Q: A tryptophan sits in a loop of this site on Spore-associated protein A, from Streptomyces. How does an antibody Fv meet the surface around it?
Target: MLTAASLALATPASAAGGIVPYNGACGSGYSVIDYKNISLFGGSDSATVYLTYNGRKNCAVTIQFRTDYKVDMKAAIRVSGGAWDIDSGDYYHYAGPVYTLTNSAGQCVDWYGGFHGIYDGEDNSHCG
Starting design: VH: EVQLVQSGAEVKKPGASVKVSCKASGYTFIFRNFHWVRQAPGQGLEWMGRIFMDKGKTNYAQKFQGRVTMTRDTSISTAYMELSRLRSDDTAVYYCAREFLQYWGQGTLVTVSS VL: QSVLTQPPSVSEAPRQRVTISCSGSSSISNGKGGHWYQQLPGKAPKLLIYYNGRKPAGVSDRFSGSKSGTSASLAISGLQSEDEADYYCAAQGNDNYTWVFGGGTKLTVL

Folding the sequences together gives this model.
Amino acid sequence: MLTAASLALATPASAAGGIVPYNGACGSGYSVIDYKNISLFGGSDSATVYLTYNGRKNCAVTIQFRTDYKVDMKAAIRVSGGAWDIDSGDYYHYAGPVYTLTNSAGQCVDWYGGFHGIYDGEDNSHCG
Amino acid sequence: EVQLVQSGAEVKKPGASVKVSCKASGYTFIFRNFHWVRQAPGQGLEWMGRIFMDKGKTNYAQKFQGRVTMTRDTSISTAYMELSRLRSDDTAVYYCAREFLQYWGQGTLVTVSS
Amino acid sequence: QSVLTQPPSVSEAPRQRVTISCSGSSSISNGKGGHWYQQLPGKAPKLLIYYNGRKPAGVSDRFSGSKSGTSASLAISGLQSEDEADYYCAAQGNDNYTWVFGGGTKLTVL
Repeated sequence: MLTAASLALATPASAAGGIVPYNGACGSGYSVIDYKNISLFGGSDSATVYLTYNGRKNCAVTIQFRTDYKVDMKAAIRVSGGAWDIDSGDYYHYAGPVYTLTNSAGQCVDWYGGFHGIYDGEDNSHCG
Repeated sequence: EVQLVQSGAEVKKPGASVKVSCKASGYTFIFRNFHWVRQAPGQGLEWMGRIFMDKGKTNYAQKFQGRVTMTRDTSISTAYMELSRLRSDDTAVYYCAREFLQYWGQGTLVTVSS
Repeated sequence: QSVLTQPPSVSEAPRQRVTISCSGSSSISNGKGGHWYQQLPGKAPKLLIYYNGRKPAGVSDRFSGSKSGTSASLAISGLQSEDEADYYCAAQGNDNYTWVFGGGTKLTVL
């Protein structure tokens, strides 16, 4: 196995501030290409929204730090300017997966996660 | 920065309805959920319900089921709470709130008197 | 649905410590409760404590929270006159979206 230096950025493990590891919910062929931390009030209670890509489409999933009770969670994604795919509700583990509705290769995407009604994300990202 | 600005005080007669608005500033509104909480004079806080702003799904406290309607207009970043068949014991300050009830509007006094 | 019980009032001298209790919900023992709000006269409530002991950024270290069984406690040390307020505990119901508030405790700093 190659040295750890090339492994570090694909999937965050126990990153500072309570980054929650990716759980694979987007399915086979999708790889993590970005993420945002959504912390409750700047604390360690957090969720992580992941942006993934399979060479044709993007997928987002929002995963919370706890598994012992439901919390208000969201995942949302679109090709920029297009229609949203949104999963919103009370979940124990994660919201999503949600997918760009059309091929997003070479196009910008808008993607967001929500946790306790707090959200983070990005418009017009990953355009290549 | 989060600001929740509510409509002004209202005086109503018993049997009427009231509709209170709550306008949010800043962020993309569609991803926010709003809660409504009221407080009668000299009394405690009472949760009335919530609305999912993206699809308009609502959940109401059982006490208000059948009398309360929560709606939103995403084009103007505004949530609404309407309470019908008002009684004198509906006199209260009505608050909108969000983000784990951390951010609150300034409150709207609704007075129900004959 | 569950009732959160608080004493109607407490008082204590400046610079001392006071504890406000809140009991009656399994949500406290299950990690779904133990939230505390401060309401100054004429103001909207302000979140001080969530999940029994966690604090939003900017809340003074003088405020702390804890739990025992189905009871939560808010402790305020180094009491100051500006701490005079109503304090409410809160929890989620079993559905995880209903909010239940205690009846409130009026704190007087004598």

A: The heavy chain covers that residue, Trp84, and strands carrying Asp72, Lys74, Asp90 and Tyr119, while the light chain lies against Phe41, Tyr69 and His116. The structures are predicted, and every effect on binding is computed from a model's assessment of the interface, not measured. Binder residues carry H: or L:, numbered sequentially along each chain; target residues have no prefix.

Q: The first step is H:F52L + L:K32R. H:Phe52 rests on Ser88 and Gly89, and L:Lys32 on Tyr69. What happens?

A: The modelled interaction gets weaker, so the starting sequence remains the working design. L:Arg32 keeps Tyr69, but H:Leu52 only grazes Asp72 and Ser88. A flat ring probably covers these small strand residues better than a branched chain.

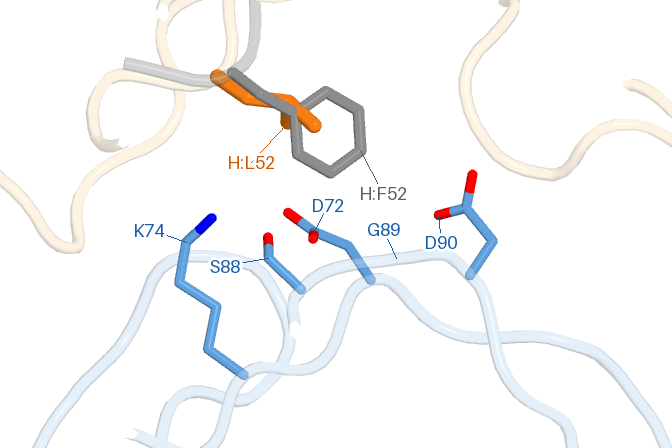
H:F52L near Ser88 and Gly89, with the old side chain gray, the new one orange and target residues blue. These views use one predicted model apiece and draw its polar contacts as dashes; a bond that most other predictions lack is treated as absent in the text.

Q: What about H:F31I + H:R50F? H:Phe31 nestles among Ala76, Trp84, Tyr112 and Tyr119, and H:Arg50 forms a salt bridge with Asp90.

A: The pair is predicted to destabilize the complex greatly, and no reliable pose emerges. Losing the charge that faces Asp90 is a plausible cause, though either replacement could be responsible.

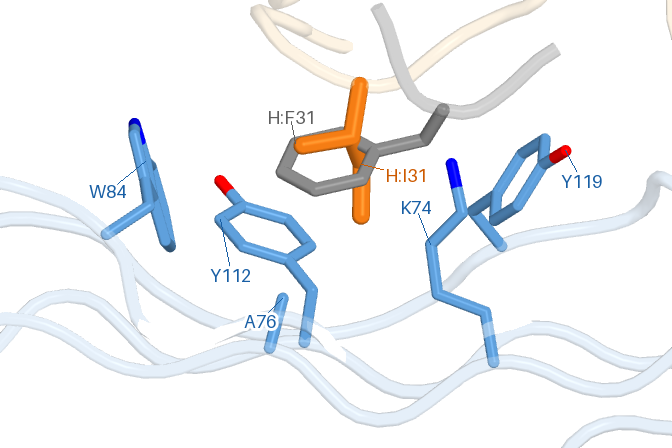
H:F31I beside Ala76, Trp84, Tyr112 and Tyr119.

Q: Next is H:R32Y + L:N94K. H:Arg32 lies on Tyr119 and hydrogen-bonds to the Gly117 backbone; L:Asn94 has no steady partner.

A: This is superior by the score and becomes the working design. H:Tyr32 stays on Tyr119, perhaps favored by ring against ring, while L:Lys94 remains free. The pose shifts: H:Ile30 and H:Phe31 reach Ile86 and H:Lys57 pairs with Asp90, while H:Asp54 leaves Lys74 and H:Phe100 and H:Gln102 leave Phe41. The gain may come from that whole rearrangement.

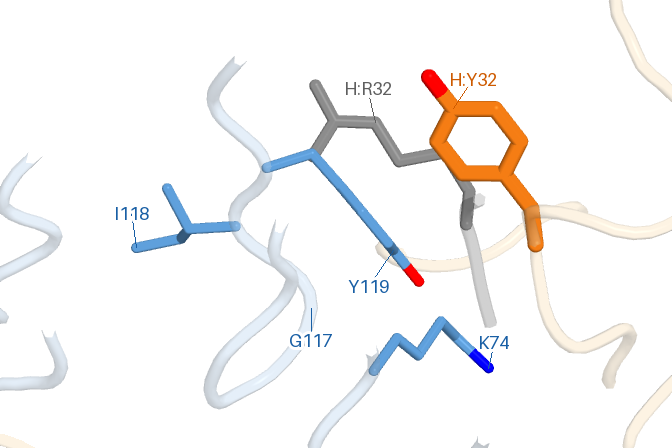
H:R32Y near Gly117 and Tyr119.

Q: And H:I30L + L:Q92K? H:Ile30 touches Ile86, and L:Gln92 makes no lasting contact.

A: They are predicted to boost binding, and both are carried forward. H:Leu30 keeps Ile86, L:Lys92 brushes His116, and L:Tyr51 gains Phe41, although L:Lys32 leaves Tyr69 and L:Arg54 leaves Ile118. A better hydrophobic fit is possible, but neither replacement can be singled out.

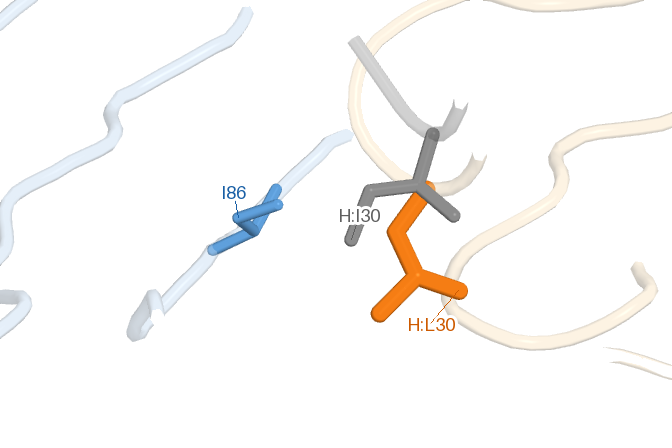
H:I30L next to Ile86.

Q: In L:N30Q + L:D95Y, L:Asn30 just grazes Phe41 and L:Asp95 has no regular partner. How does that fare?

A: It is inferior by the score and is dropped. Neither new residue holds on to the target; L:Arg54 regains Ile118 and H:Phe31 loses Tyr119. The contacts offer no clear explanation.

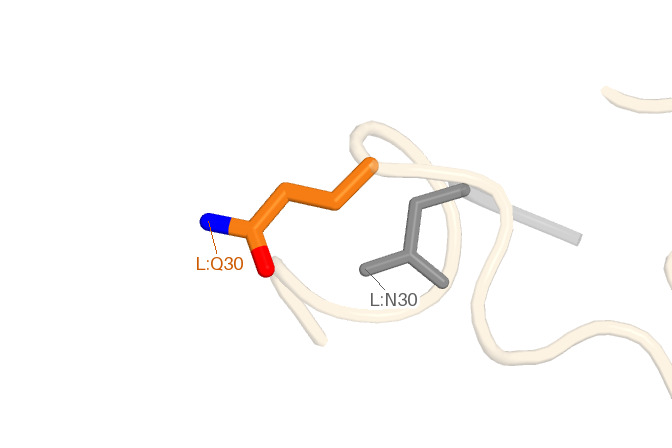
L:N30Q, with no target residue close enough to be drawn.

Q: Then comes H:D54N + L:Y51R. H:Asp54 touches Ile86 and hydrogen-bonds to Ser88 and its backbone. L:Tyr51 lies against Phe41 and Ile118 and bonds to the His116 backbone.

A: The modelled interaction gets much weaker. In a shifted pose, H:Asn54 loses its hydrogen bonds, L:Arg51 retains only Ile118, and L:Asn96 lets go of Tyr69 and Lys70. Arginine probably suits this greasy patch less than tyrosine, and the neutral amide may accept hydrogen bonds less well than aspartate.

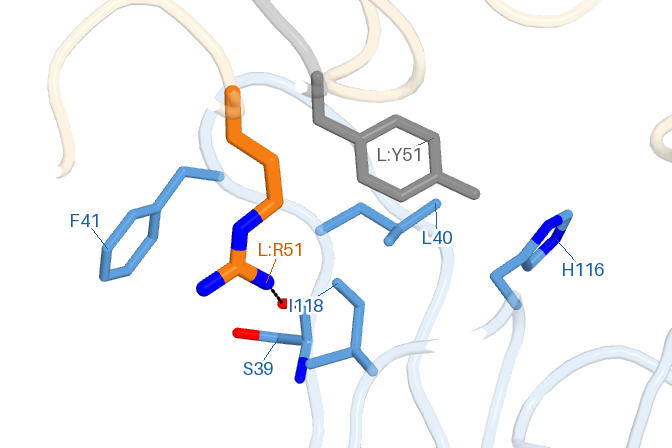
L:Y51R among Phe41, His116 and Ile118.

Q: What of H:R50N + L:N96M? H:Arg50 pairs with Asp90, while L:Asn96 rests on Tyr69 and hydrogen-bonds to the Lys70 backbone.

A: These are predicted to diminish binding sharply, leaving no trustworthy pose. Asparagine cannot form the salt bridge and methionine lacks the amide, so two polar anchors are likely lost together.

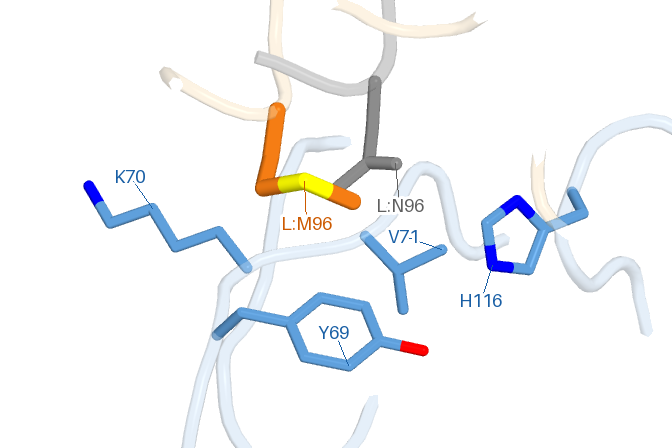
L:N96M near Tyr69 and Lys70.

Q: H:Y32R + L:N96V changes the tyrosine on Tyr119 and that same asparagine at Tyr69 and Lys70. What is the result?

A: By the score it is far inferior. H:Arg32 touches and hydrogen-bonds to Tyr119, but L:Val96 merely leans on Lys70. The pose moves, parting H:Thr28 from Trp84, H:Asp54 from the Ser88 backbone and H:Lys55 from Asp87. This is consistent with a preference for H:Tyr32, L:Asn96 or both.

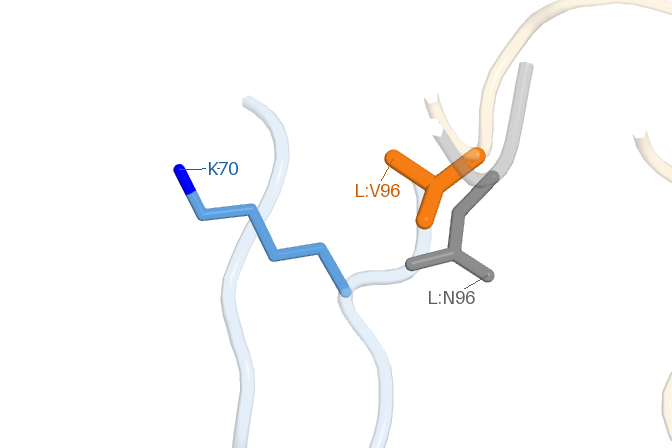
L:N96V beside Lys70, with the old binder laid onto the new pose.

Q: How about H:T28Y + L:N30L, where H:Thr28 sits on Trp84 and L:Asn30 skims Phe41?

A: The modelled interaction is about unchanged, and the working design stays. H:Tyr28 keeps Trp84 and hydrogen-bonds to Arg78 and Asp123, and L:Lys92 bonds to the His116 backbone. L:Leu30 has no steady contact, and H:Phe31 loses Tyr119. The new bonds at the rim may simply replace bonds to water.

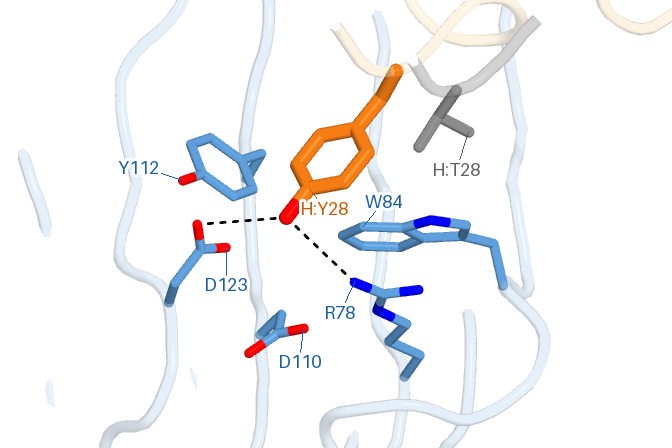
H:T28Y near Arg78, Trp84 and Asp123.

Q: Now H:F31Y + L:N96W. H:Phe31 contacts Lys74, Ala76, Ile86, Tyr112 and Tyr119, with a backbone bond to Lys74; L:Asn96 holds Tyr69 and Lys70.

A: A large destabilization of the complex is predicted, and no dependable pose is found. Both side chains grow, so crowding at either spot could be the cause.

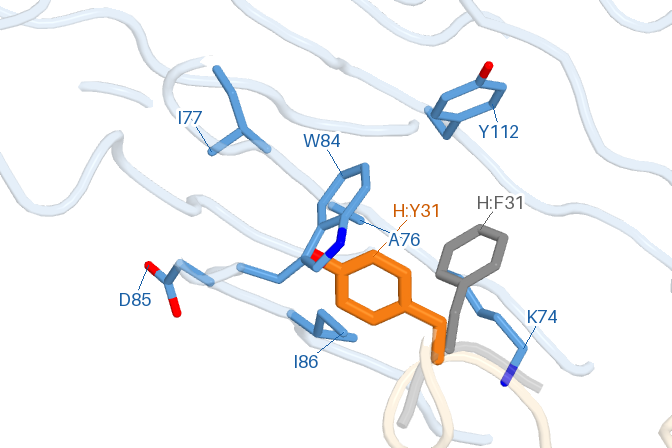
H:F31Y near Lys74, Ala76, Ile86 and Tyr112, with the variant laid onto the earlier design's pose.

Q: With H:D54H + L:N96K, the aspartate at Ile86 and Ser88 changes along with the asparagine at Tyr69 and Lys70. What follows?

A: Predicted binding is greatly diminished, and the model settles on no convincing arrangement. Histidine may not reproduce the bonds to Ser88, and lysine may be too long for the asparagine's niche.

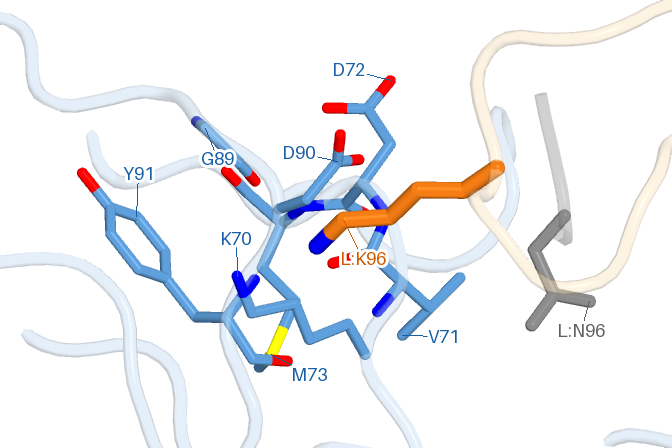
L:N96K near Lys70, Asp72 and Asp90, with the variant laid onto the earlier design's pose.

Q: And H:N33D + L:N96S? H:Asn33 hydrogen-bonds to Asp72 and Lys74, and L:Asn96 to the Lys70 backbone beside Tyr69.

A: The modelled interaction becomes far weaker. H:Asp33 gains a salt bridge with Lys74 but sits close to the like-charged Asp72. L:Ser96 turns to Val71, the Asp72 backbone and Asp90, while H:Phe100 loses Gly117 and L:Tyr50 loses Ile118. A neutral amide can serve both an acid and a base, which probably suits H:33 better.

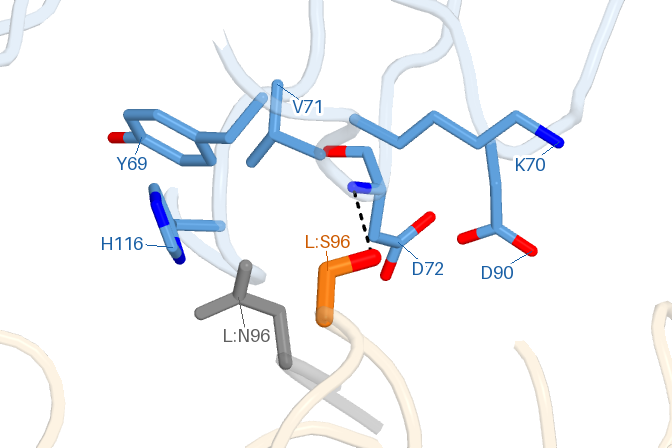
L:N96S among Lys70, Val71, Asp72 and Asp90.

Q: H:Y32N + H:N33Y swaps neighbors: the tyrosine on Tyr119 and the asparagine bonded to Asp72 and Lys74. Does their order matter?

A: The swap is far inferior by the score, with no credible pose. It presumably takes the ring away from Tyr119 and forces bulk against the charged pair.

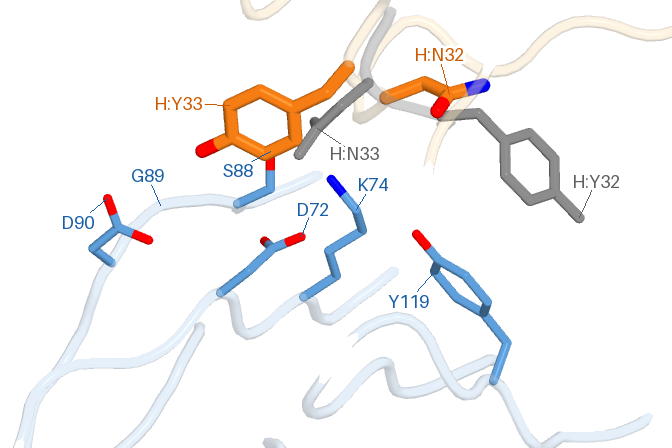
H:Y32N + H:N33Y near Asp72, Lys74 and Tyr119, with the variant laid onto the earlier design's pose.

Q: What about H:F31L + H:F100P? H:Phe31 spans Lys74, Ala76, Ile86, Tyr112 and Tyr119, and H:Phe100 lies on Gly117.

A: Together they are predicted to stabilize the complex, giving a new working design. H:Leu31 keeps only Tyr112, H:Pro100 meets Ile118, and H:Asp54 loses a bond to Ser88. The contacts do not account for the gain, though proline might stiffen CDR-H3 in a useful shape.

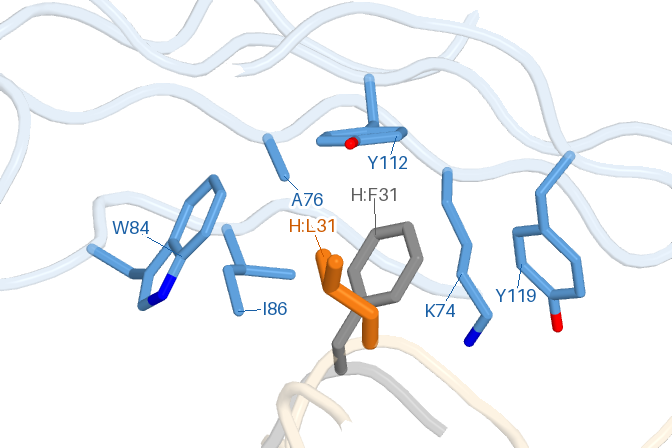
H:F31L near Ala76, Tyr112 and Tyr119.

Q: Next is H:E99H + H:P100Y. H:Glu99 touches Gly117 and lies near the like-charged Asp72; H:Pro100 rests on Ile118.

A: The modelled interaction weakens, so neither is kept. H:His99 bonds to the Gly117 backbone, H:Tyr100 to the backbone from His116 to Ile118, and H:Asp54 again to Ser88. However, H:Leu31 loses Tyr112, H:Lys57 loses Asp90 and L:Asn96 loses His116. The bulkier loop may gain locally at the expense of the wider fit.

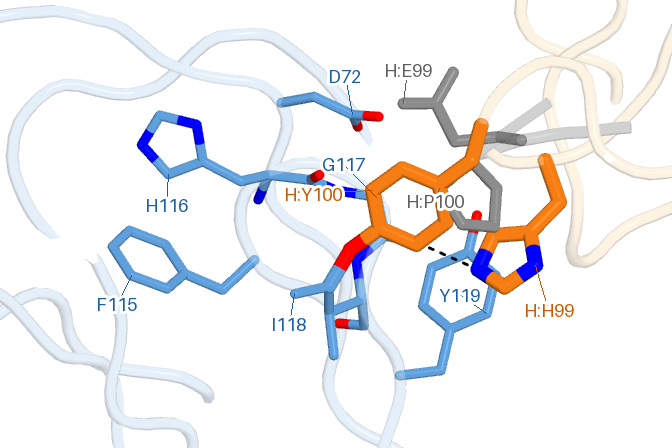
H:E99H + H:P100Y near Asp72, His116, Gly117 and Ile118.

Q: And H:F52S + L:Y51P? H:Phe52 covers Asp72, Ser88 and Gly89, while L:Tyr51 holds Phe41, Ile118 and the His116 backbone.

A: This is predicted to diminish binding and is set aside. H:Ser52 has no steady contact, and L:Pro51 keeps only Phe41. Hydrogen bonds appear at Lys74, Ser88 and Tyr119, but H:Lys55 loses Asp87, L:Lys32 loses Phe41 and L:Tyr50 loses Ile118. The smaller residues probably leave uncovered what the rings bury.

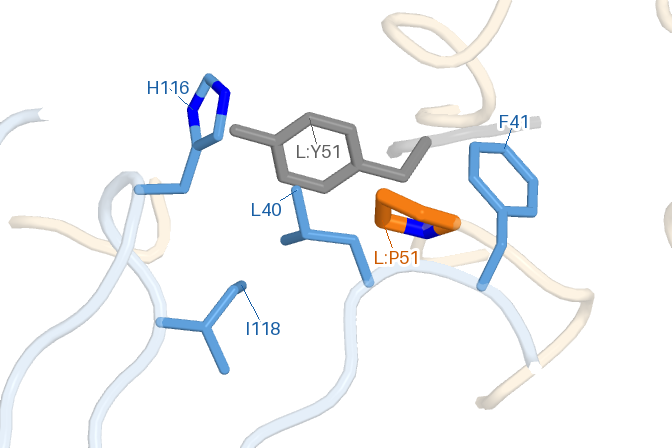
L:Y51P near Phe41, His116 and Ile118.

Q: Which design is best overall?

A: The one carrying H:I30L + H:F31L + H:R32Y + H:F100P + L:Q92K + L:N94K. It is far superior to the start by the score, and its interface is predicted with confidence.
Final design: VH: EVQLVQSGAEVKKPGASVKVSCKASGYTFLLYNFHWVRQAPGQGLEWMGRIFMDKGKTNYAQKFQGRVTMTRDTSISTAYMELSRLRSDDTAVYYCAREPLQYWGQGTLVTVSS VL: QSVLTQPPSVSEAPRQRVTISCSGSSSISNGKGGHWYQQLPGKAPKLLIYYNGRKPAGVSDRFSGSKSGTSASLAISGLQSEDEADYYCAAKGKDNYTWVFGGGTKLTVL

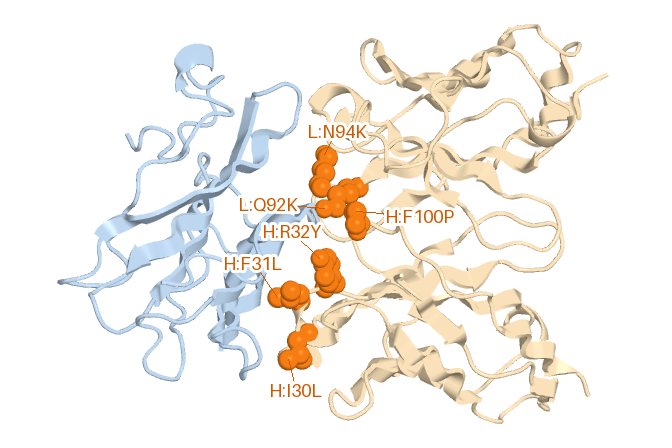
The whole final complex, target pale blue and binder pale orange, with side chains that differ from the start as orange spheres.

Q: So what does this target want from a binder?

A: The predictions favor rings at H:32 against Tyr119, H:52 over Ser88 and Gly89, and L:51 between Phe41 and Ile118. They favor leucines at H:30 and H:31 for Ile86 and Tyr112, and proline at H:100 against Ile118. The polar anchors are H:Arg50 and H:Lys57 facing Asp90, H:Lys55 facing Asp87, H:Asp54 near Ile86 and Ser88, and neutral amides at H:33, between Asp72 and Lys74, and L:96, at the Lys70 backbone.

They disfavor removing those rings, losing the charge at H:50, putting an acid or a ring at H:33, and replacing L:Asn96, where every variant tried is far inferior by the score. Replacements come in pairs throughout, so each single preference is an inference, and extra contacts alone do not ensure stronger predicted binding.